How does an antibody hold a surface where oily side chains sit right beside charged ones? Covering a leucine is easy enough, but a glutamate taken out of water needs new hydrogen bonds in return. Our target, a DUF7683 domain-containing protein from Kitasatospora, poses this problem across a helical face and the loops beside it. Every structure and binding outcome we discuss is a computer prediction, with no measurement behind it.

Here is the target: MIWVVLGFNRSDDELVVEWTLPPSFDEASAAELVGPWPDLIGSSFPLSDDQLPVIEELIGVKADGAQVSYFLEAQQGQHEVRSPRQST

And here is our starting antibody Fv: VH: EVQLVQSGAEVKKPGESLKISCKGSGYDFLTSSMGWVRQMPGKGLEWMGLIFPRFSIPEYSPSFQGQVTISADKSITTAYLQWSSLKASDTAMYYCARANLASPEILASWGQGTLVTVSS VL: DIVMTQTPLSSPVTLGQPASISCRSSQSLLYSDGNNYLSWLQQRPGQPPRLLIYEASNRASGVPDRFSGSGAGTDFTLKISRVEAEDVGVYYCMQALQFPFTFGGGTKVEIK

Here is the predicted structure of the unmutated complex.
Amino acid sequence: MIWVVLGFNRSDDELVVEWTLPPSFDEASAAELVGPWPDLIGSSFPLSDDQLPVIEELIGVKADGAQVSYFLEAQQGQHEVRSPRQST
Amino acid sequence: EVQLVQSGAEVKKPGESLKISCKGSGYDFLTSSMGWVRQMPGKGLEWMGLIFPRFSIPEYSPSFQGQVTISADKSITTAYLQWSSLKASDTAMYYCARANLASPEILASWGQGTLVTVSS
Amino acid sequence: DIVMTQTPLSSPVTLGQPASISCRSSQSLLYSDGNNYLSWLQQRPGQPPRLLIYEASNRASGVPDRFSGSGAGTDFTLKISRVEAEDVGVYYCMQALQFPFTFGGGTKVEIK
Repeated sequence: MIWVVLGFNRSDDELVVEWTLPPSFDEASAAELVGPWPDLIGSSFPLSDDQLPVIEELIGVKADGAQVSYFLEAQQGQHEVRSPRQST
Repeated sequence: EVQLVQSGAEVKKPGESLKISCKGSGYDFLTSSMGWVRQMPGKGLEWMGLIFPRFSIPEYSPSFQGQVTISADKSITTAYLQWSSLKASDTAMYYCARANLASPEILASWGQGTLVTVSS
Repeated sequence: DIVMTQTPLSSPVTLGQPASISCRSSQSLLYSDGNNYLSWLQQRPGQPPRLLIYEASNRASGVPDRFSGSGAGTDFTLKISRVEAEDVGVYYCMQALQFPFTFGGGTKVEIK
């Protein structure tokens, strides 16, 4: 199980961001960020303007909350090696 | 005003444990990672790792993984660097610095340093 | 790990004259946002490091304009246009593109 942040353009709902969170970010971390919901795994949770800076600090990315809606969710899969910023 | 205040100098013997601290103020402690940097006597700077206090998630440089523990207590806005068994080669100045990875000005704030001396 | 190579090791300079410090990274520091994640730090004798330059060329708050950074990709330069007595110390480049953050070996600037 991995945790990801998905970003959708507000203008056309196109998926434009998929950020994988660190392996040590777990269900307890997600509960602290978005609340201890019973369906924390299996639901997608919108991230507010107050929550986006937490993600930016955690993985060293820049969010654009004005143009992109971001959501936190659990997915099946494997973590890649983390970097605060990815080379292109 | 951001301030990082570190615990005082330490004189220790090999095999002893030690936990040094860095208290942050003047910013939201939960929103910034706190980094640790080692400077051995007469040498350059070495990145040890950081802690993201909100989730208590540490990240270690490979050279320091398993050698130290990085932690935080968010209730008192304090980060820690800890050894279970000191070696003479741990003699160094240790700095904390605010990583603030979401900001352009990474490591803009530094503690005053904690000198750790380990000798038999 | 990204290796940072800094030259010269020592830069003795006459007061009021320029100084130039070079930094080379083992891989590009250019990120997809168009920024080069290269910082310059100053460490005066007996003091903690101080951020001078971030993102290769931007001066941090309170840093005099005699300090300038340039470069991109793998090659970067810090220049001091007119060295003053307070500029004595060790200067480090640092990459903040990926963990572990890594530093150059340092350049000692001193007055001759």

Each chain is numbered sequentially. Antibody residues are marked VH or VL, and unmarked residues belong to the target. At the outset, CDR-H2 lies against a patch that includes Phe25, Val54 and Leu58. CDR-H1 and CDR-H3 hydrogen bond to Glu57, while VL meets the loop around Arg85. In each round, we compare a variant with the best design so far, which we call the template.

## Round 1

We begin with VH p.Glu59Lys / VL p.Leu97Asp. The CDR-H2 glutamate forms a salt bridge with Arg82, and the CDR-L3 leucine grazes Ser83, Pro84 and Arg85. Predicted binding is weaker, so we keep the template. The variant cannot be placed reliably on the target. A lysine facing Arg82 could be repelled, but either replacement might be responsible.

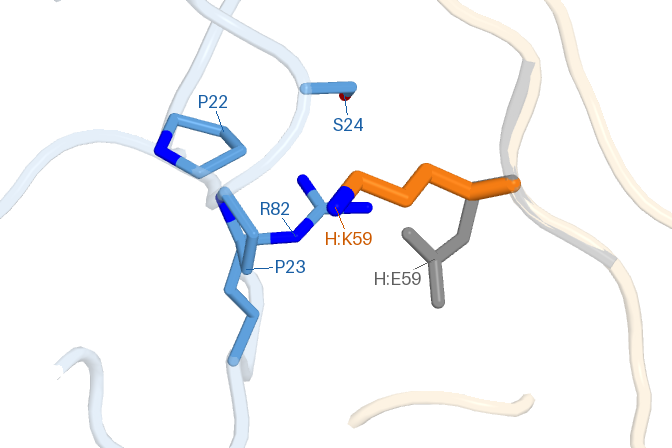
VH p.Glu59Lys near Ser24 and Arg82, overlaid on the template's pose, with the old side chain gray, the new one orange and the target blue. Only one of the repeated predictions is pictured each time, with dashes for its possible hydrogen bonds; the text goes by what most predictions agree on, which may be fewer bonds.

## Round 2

Next comes VH p.Phe55Arg / VH p.Pro104Lys. The CDR-H2 phenylalanine rests against Phe25, Ser29, Glu32, Leu33, Val54 and Leu58, whereas the CDR-H3 proline has no consistent partner. This pair is expected to hurt, and we drop it. No dependable structure emerges. Putting a charge on a largely hydrophobic patch is probably costly, and losing the proline may also loosen its loop.

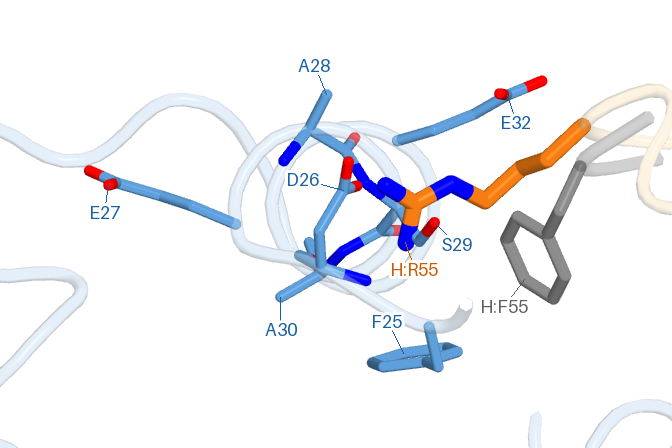
VH p.Phe55Arg, superposed on the template's pose, near Phe25, Ser29 and Glu32.

## Round 3

Within CDR-H3, we try VH p.Ala99Tyr / VH p.Leu101Arg. The alanine just brushes Glu57. The leucine lies against that glutamate and makes backbone hydrogen bonds to it and to Arg85. The result is weaker predicted binding, and the template stays. With the new contacts uncertain, we can only suspect that larger side chains crowd Glu57, or that Arg85 repels the added arginine.

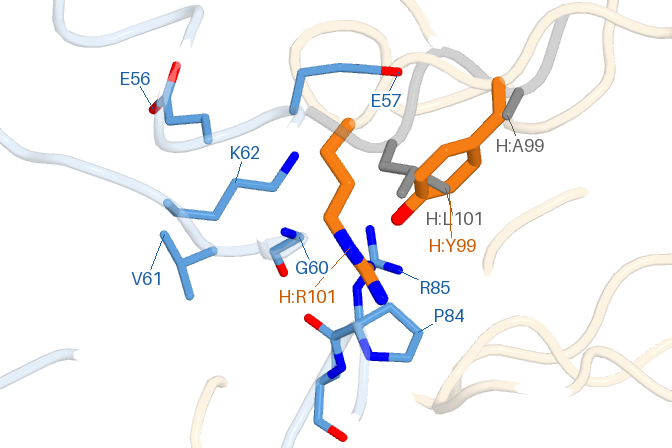
VH p.Ala99Tyr / VH p.Leu101Arg in the template's pose, with Glu57, Lys62 and Arg85.

## Round 4

Now consider VH p.Ala102Tyr alone. This CDR-H3 alanine touches Glu56, and its backbone hydrogen bonds to Glu57 and Lys62. The replacement is expected to hurt, so we leave it behind. We get no trustworthy pose, but where the backbone approaches the target so closely, there may be too little room for a ring.

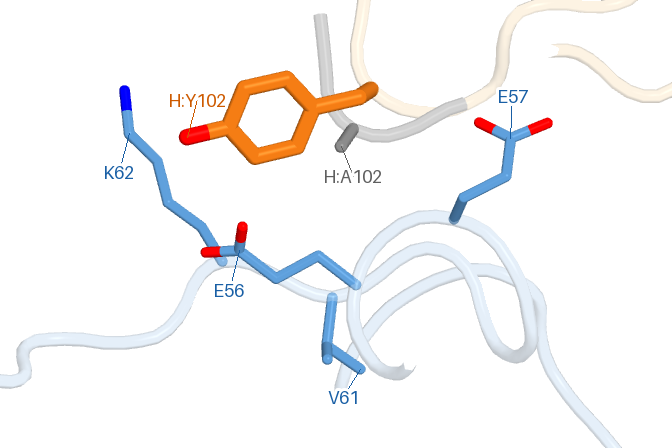
VH p.Ala102Tyr beside Glu56, Glu57 and Lys62.

## Round 5

We cross to the other chain for VL p.Tyr31Gln / VL p.Gln98His. The CDR-L1 tyrosine leans on Arg85 and Gln86, while the CDR-L3 glutamine skims Ser83 and Pro84. Predicted binding is essentially unchanged, and we retain the template. VL Gln31 only grazes the target loop, but VL His98 settles against Ser83, so loss and gain may cancel. Notice that the salt bridge from VH Glu59 to Arg82 also disappears, which suggests it is dispensable.

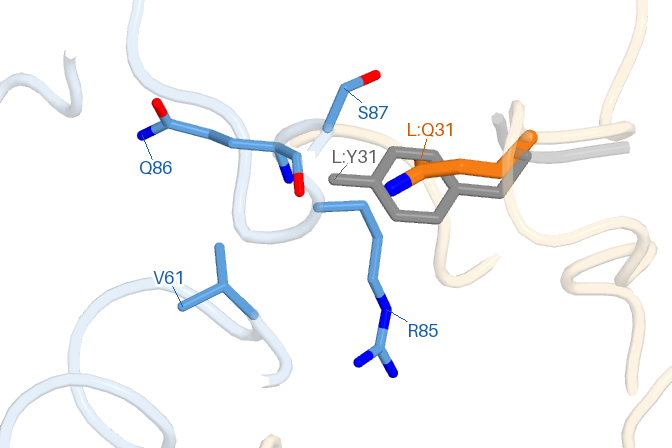
VL p.Tyr31Gln alongside Arg85, Gln86 and Ser87.

## Round 6

Here we have VH p.Phe52Tyr / VH p.Ala102Pro. The CDR-H2 phenylalanine contacts Glu57 and Leu58, and the alanine, you remember, makes backbone hydrogen bonds to Glu57 and Lys62. Together the replacements weaken predicted binding, and we set the pair aside. The bound arrangement is unclear. Proline lacks an amide hydrogen and restricts the backbone, which could disrupt those bonds, although this round cannot separate the two changes.

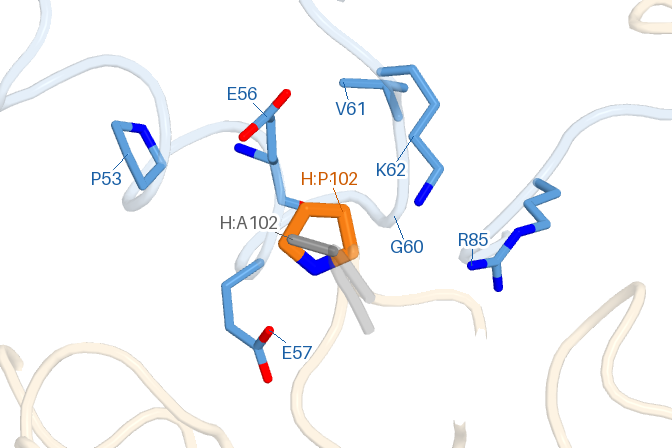
VH p.Ala102Pro, laid over the template's pose, near Glu56, Glu57 and Lys62.

## Round 7

What about VL p.Ala96Asp? This CDR-L3 alanine hydrogen bonds to Arg85 through its backbone. The change is expected to hurt, and the template stands. You might have imagined a new salt bridge, but no reliable complex appears. Perhaps the carboxylate loses its water without reaching a geometry in which the arginine can compensate.

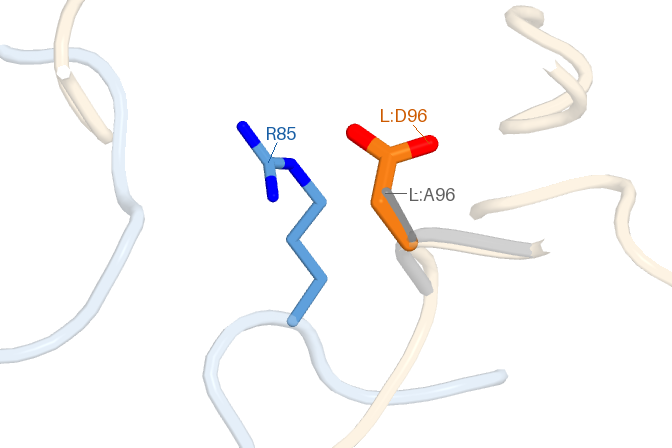
VL p.Ala96Asp and Arg85, shown in the template's pose.

## Round 8

We revisit two positions with VH p.Phe52Tyr / VL p.Ala96Val. The phenylalanine sits against Glu57 and Leu58, and the alanine has its backbone bond to Arg85. Predicted binding is stronger, and this becomes the template.

VH Tyr52 keeps the old contacts and adds Val54, while VL Val96 touches Arg85 only lightly. Elsewhere, VH Leu101 gains Gly60 and VL Tyr31 gains Lys62, but VH Phe55 leaves Leu33 and VH Glu59 loses its salt bridge. The slightly larger side chains may seat the antibody better, though we cannot credit either alone.

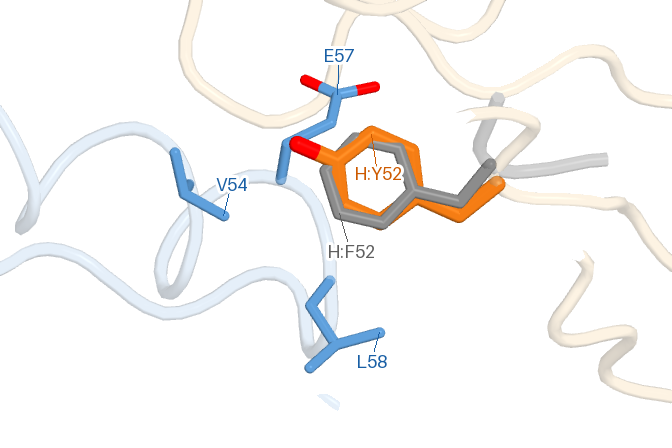
VH p.Phe52Tyr with Val54, Glu57 and Leu58.

## Round 9

Our next pair is VH p.Ser32Asp / VH p.Ile106Leu. The CDR-H1 serine has a glancing contact with Glu57, as the CDR-H3 isoleucine does with Arg85. Predicted binding is much weaker, so neither is kept. There is no convincing pose to inspect. Aspartate plausibly crowds and repels Glu57, and the leucine's different branching could disturb CDR-H3.

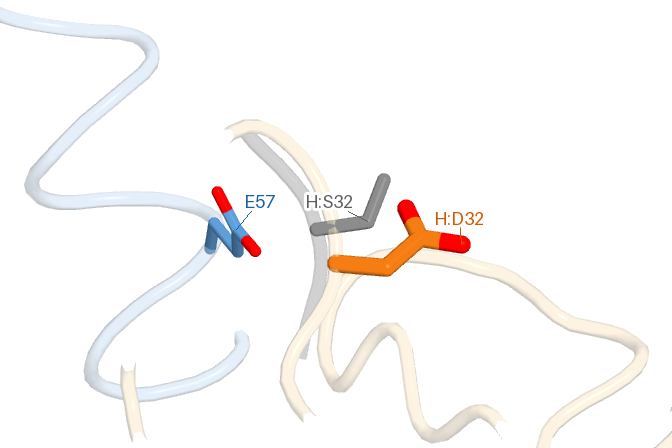
VH p.Ser32Asp near Glu57.

## Round 10

With VL p.Phe99Gln, we replace a CDR-L3 ring that rests on Pro84. This is expected neither to help nor to hurt, and the template keeps its phenylalanine. The glutamine gives up Pro84 and scarcely reaches Arg85, so that ring contact seems to contribute little here.

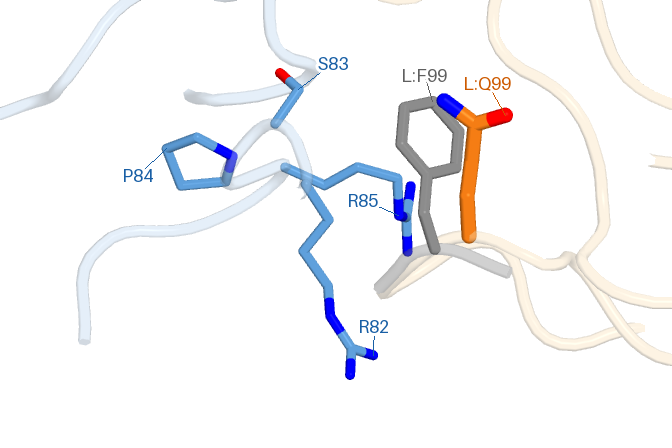
VL p.Phe99Gln beside Pro84 and Arg85.

## Round 11

Now take VH p.Ser103Gly / VL p.Pro100Tyr. The CDR-H3 serine brushes Lys62, and the CDR-L3 proline makes no lasting contact. The pair is expected to help, and we carry both forward. Neither new residue steadily touches the target, and a salt bridge the template made between VH Arg54 and Glu32 is lost. The contacts do not explain this gain, though altered loop flexibility might.

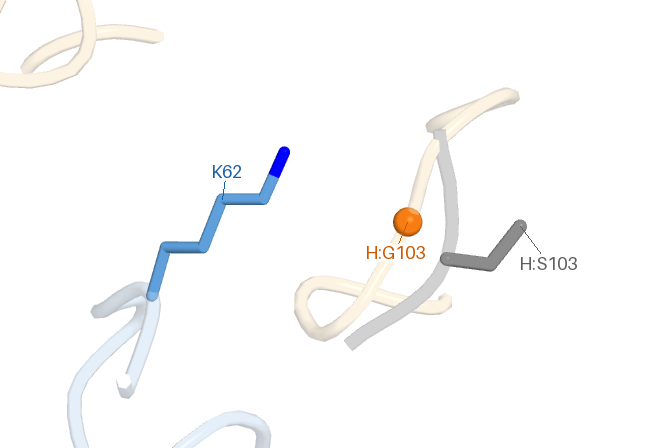
VH p.Ser103Gly near Lys62.

## Round 12

Back in CDR-H1, VH p.Ser32Leu changes the serine at the edge of Glu57. Predicted binding comes out weaker, and the serine stays. Leucine also just skirts Glu57, while VH Leu101 loses contact with Gly60. Taken with the aspartate variant, this suggests that the position prefers something small.

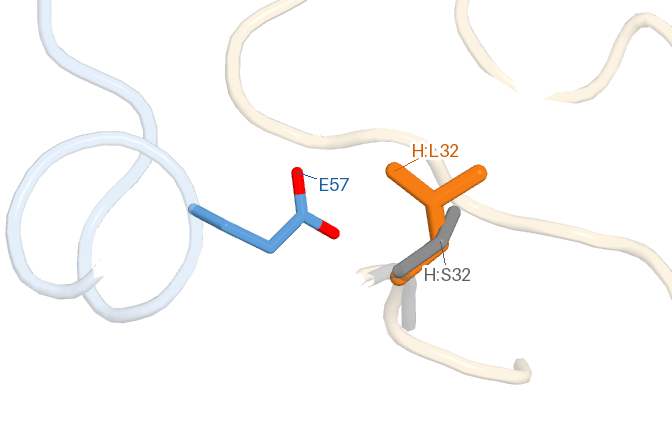
VH p.Ser32Leu next to Glu57.

## Round 13

In VH p.Tyr52Ala, the outgoing ring touches Val54, Glu57 and Leu58. This replacement is expected to hurt badly, so we keep the tyrosine. The variant finds no well-defined position on the target. A methyl group presumably cannot fill the space that either phenylalanine or tyrosine occupies against this helix.

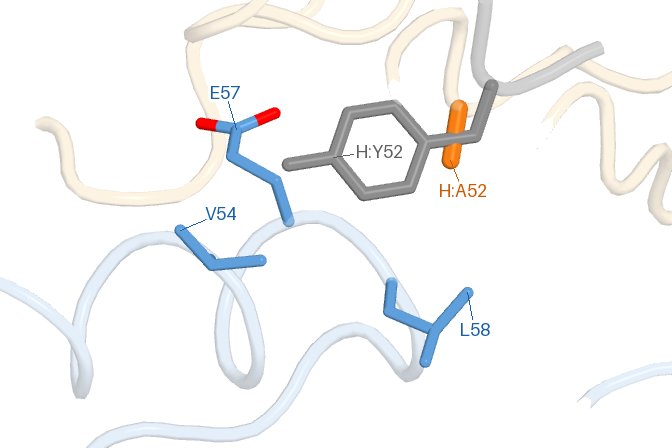
VH p.Tyr52Ala facing Val54, Glu57 and Leu58.

## Round 14

Nearby in CDR-H2, VH p.Arg54Phe replaces an arginine that lies against the target's Val54. Predicted binding is much stronger, giving us a new template.

The ring contacts Glu32 and Leu33 as well as Val54. Around it, VH Thr31 meets Pro53, VH Ser33 presses against Glu57, and VH Phe55 trades Glu32 for Leu33. Meanwhile, VH Tyr52 loses Val54 and VH Leu101 loses Gly60. The likely lesson is that phenylalanine covers this hydrophobic patch better than a flexible, charged side chain, even with a glutamate close by.

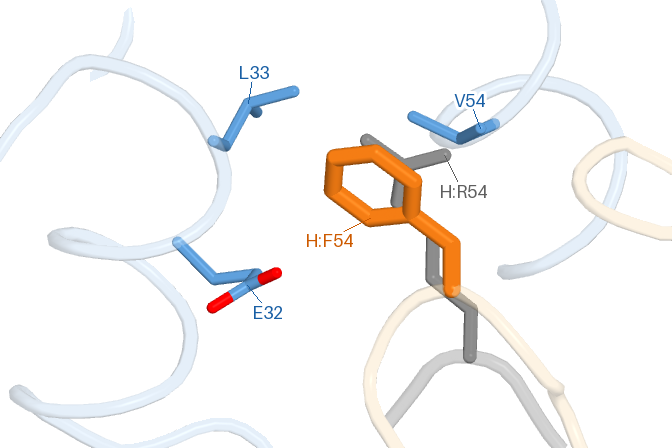
VH p.Arg54Phe among Glu32, Leu33 and Val54.

## Round 15

We turn to VH p.Thr31Ser / VH p.Phe55Trp. The CDR-H1 threonine touches Pro53, and the phenylalanine covers Phe25, Ser29, Leu33, Val54 and Leu58. The pair is expected to hurt, and we do not adopt it. Serine keeps Pro53. Tryptophan keeps the old partners, adds Glu32 and hydrogen bonds to the backbone of Ser29, but VH Ile57 loses Phe25. The bigger ring may displace its neighbour, or the threonine's methyl group may matter.

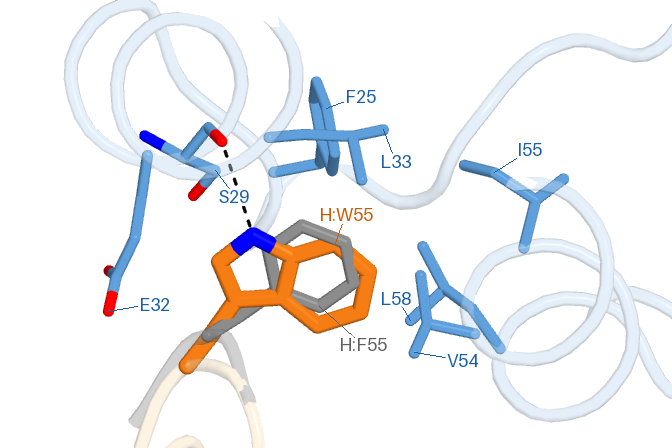
VH p.Phe55Trp with Phe25, Ser29, Glu32, Leu33 and Leu58.

## What this target asks for

Our best design comes from round 14, with much stronger predicted binding than the start. It carries VH p.Phe52Tyr / VH p.Arg54Phe / VH p.Ser103Gly / VL p.Ala96Val / VL p.Pro100Tyr.

Its sequence is: VH: EVQLVQSGAEVKKPGESLKISCKGSGYDFLTSSMGWVRQMPGKGLEWMGLIYPFFSIPEYSPSFQGQVTISADKSITTAYLQWSSLKASDTAMYYCARANLAGPEILASWGQGTLVTVSS VL: DIVMTQTPLSSPVTLGQPASISCRSSQSLLYSDGNNYLSWLQQRPGQPPRLLIYEASNRASGVPDRFSGSGAGTDFTLKISRVEAEDVGVYYCMQVLQFYFTFGGGTKVEIK

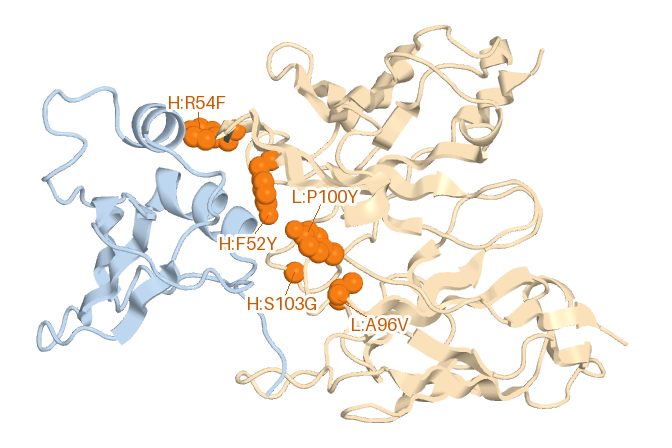
The whole final complex, with the target pale blue, the antibody pale orange and side chains that differ from the start as orange spheres.

This complex is modelled with confidence, and it shows how the work is divided. For the hydrophobic patch of Phe25, Leu33, Val54 and Leu58, the predictions favor aromatic rings: VH Tyr52, VH Phe54 and VH Phe55, flanked by VH Ile57. The tyrosine also hydrogen bonds to the backbone of Leu58.

For the central charges, they favor neutral partners. Glu57 takes hydrogen bonds from VH Ser33 and the backbone of VH Asn100, VH Leu101 and VH Ala102. Arg85 meets the backbone of VH Leu101, VL Val96 and VL Leu97, with VL Tyr31 and VL Tyr37 alongside. The rings at VL 31 and VL 99 appear more negotiable, while VH Gly103 and VL Tyr100 are favored as a pair.

What should you avoid? The predictions argue against bulk at VH 32 or VH 102 and against removing the ring at VH 52. Paired replacements also cast doubt on proline at VH 102 and on arginine or tryptophan at VH 55. Every variant that introduces a charged residue has weaker predicted binding, so the favored approach is to cover the oily patch with well-fitting rings and preserve the hydrogen bonds around Glu57 and Arg85.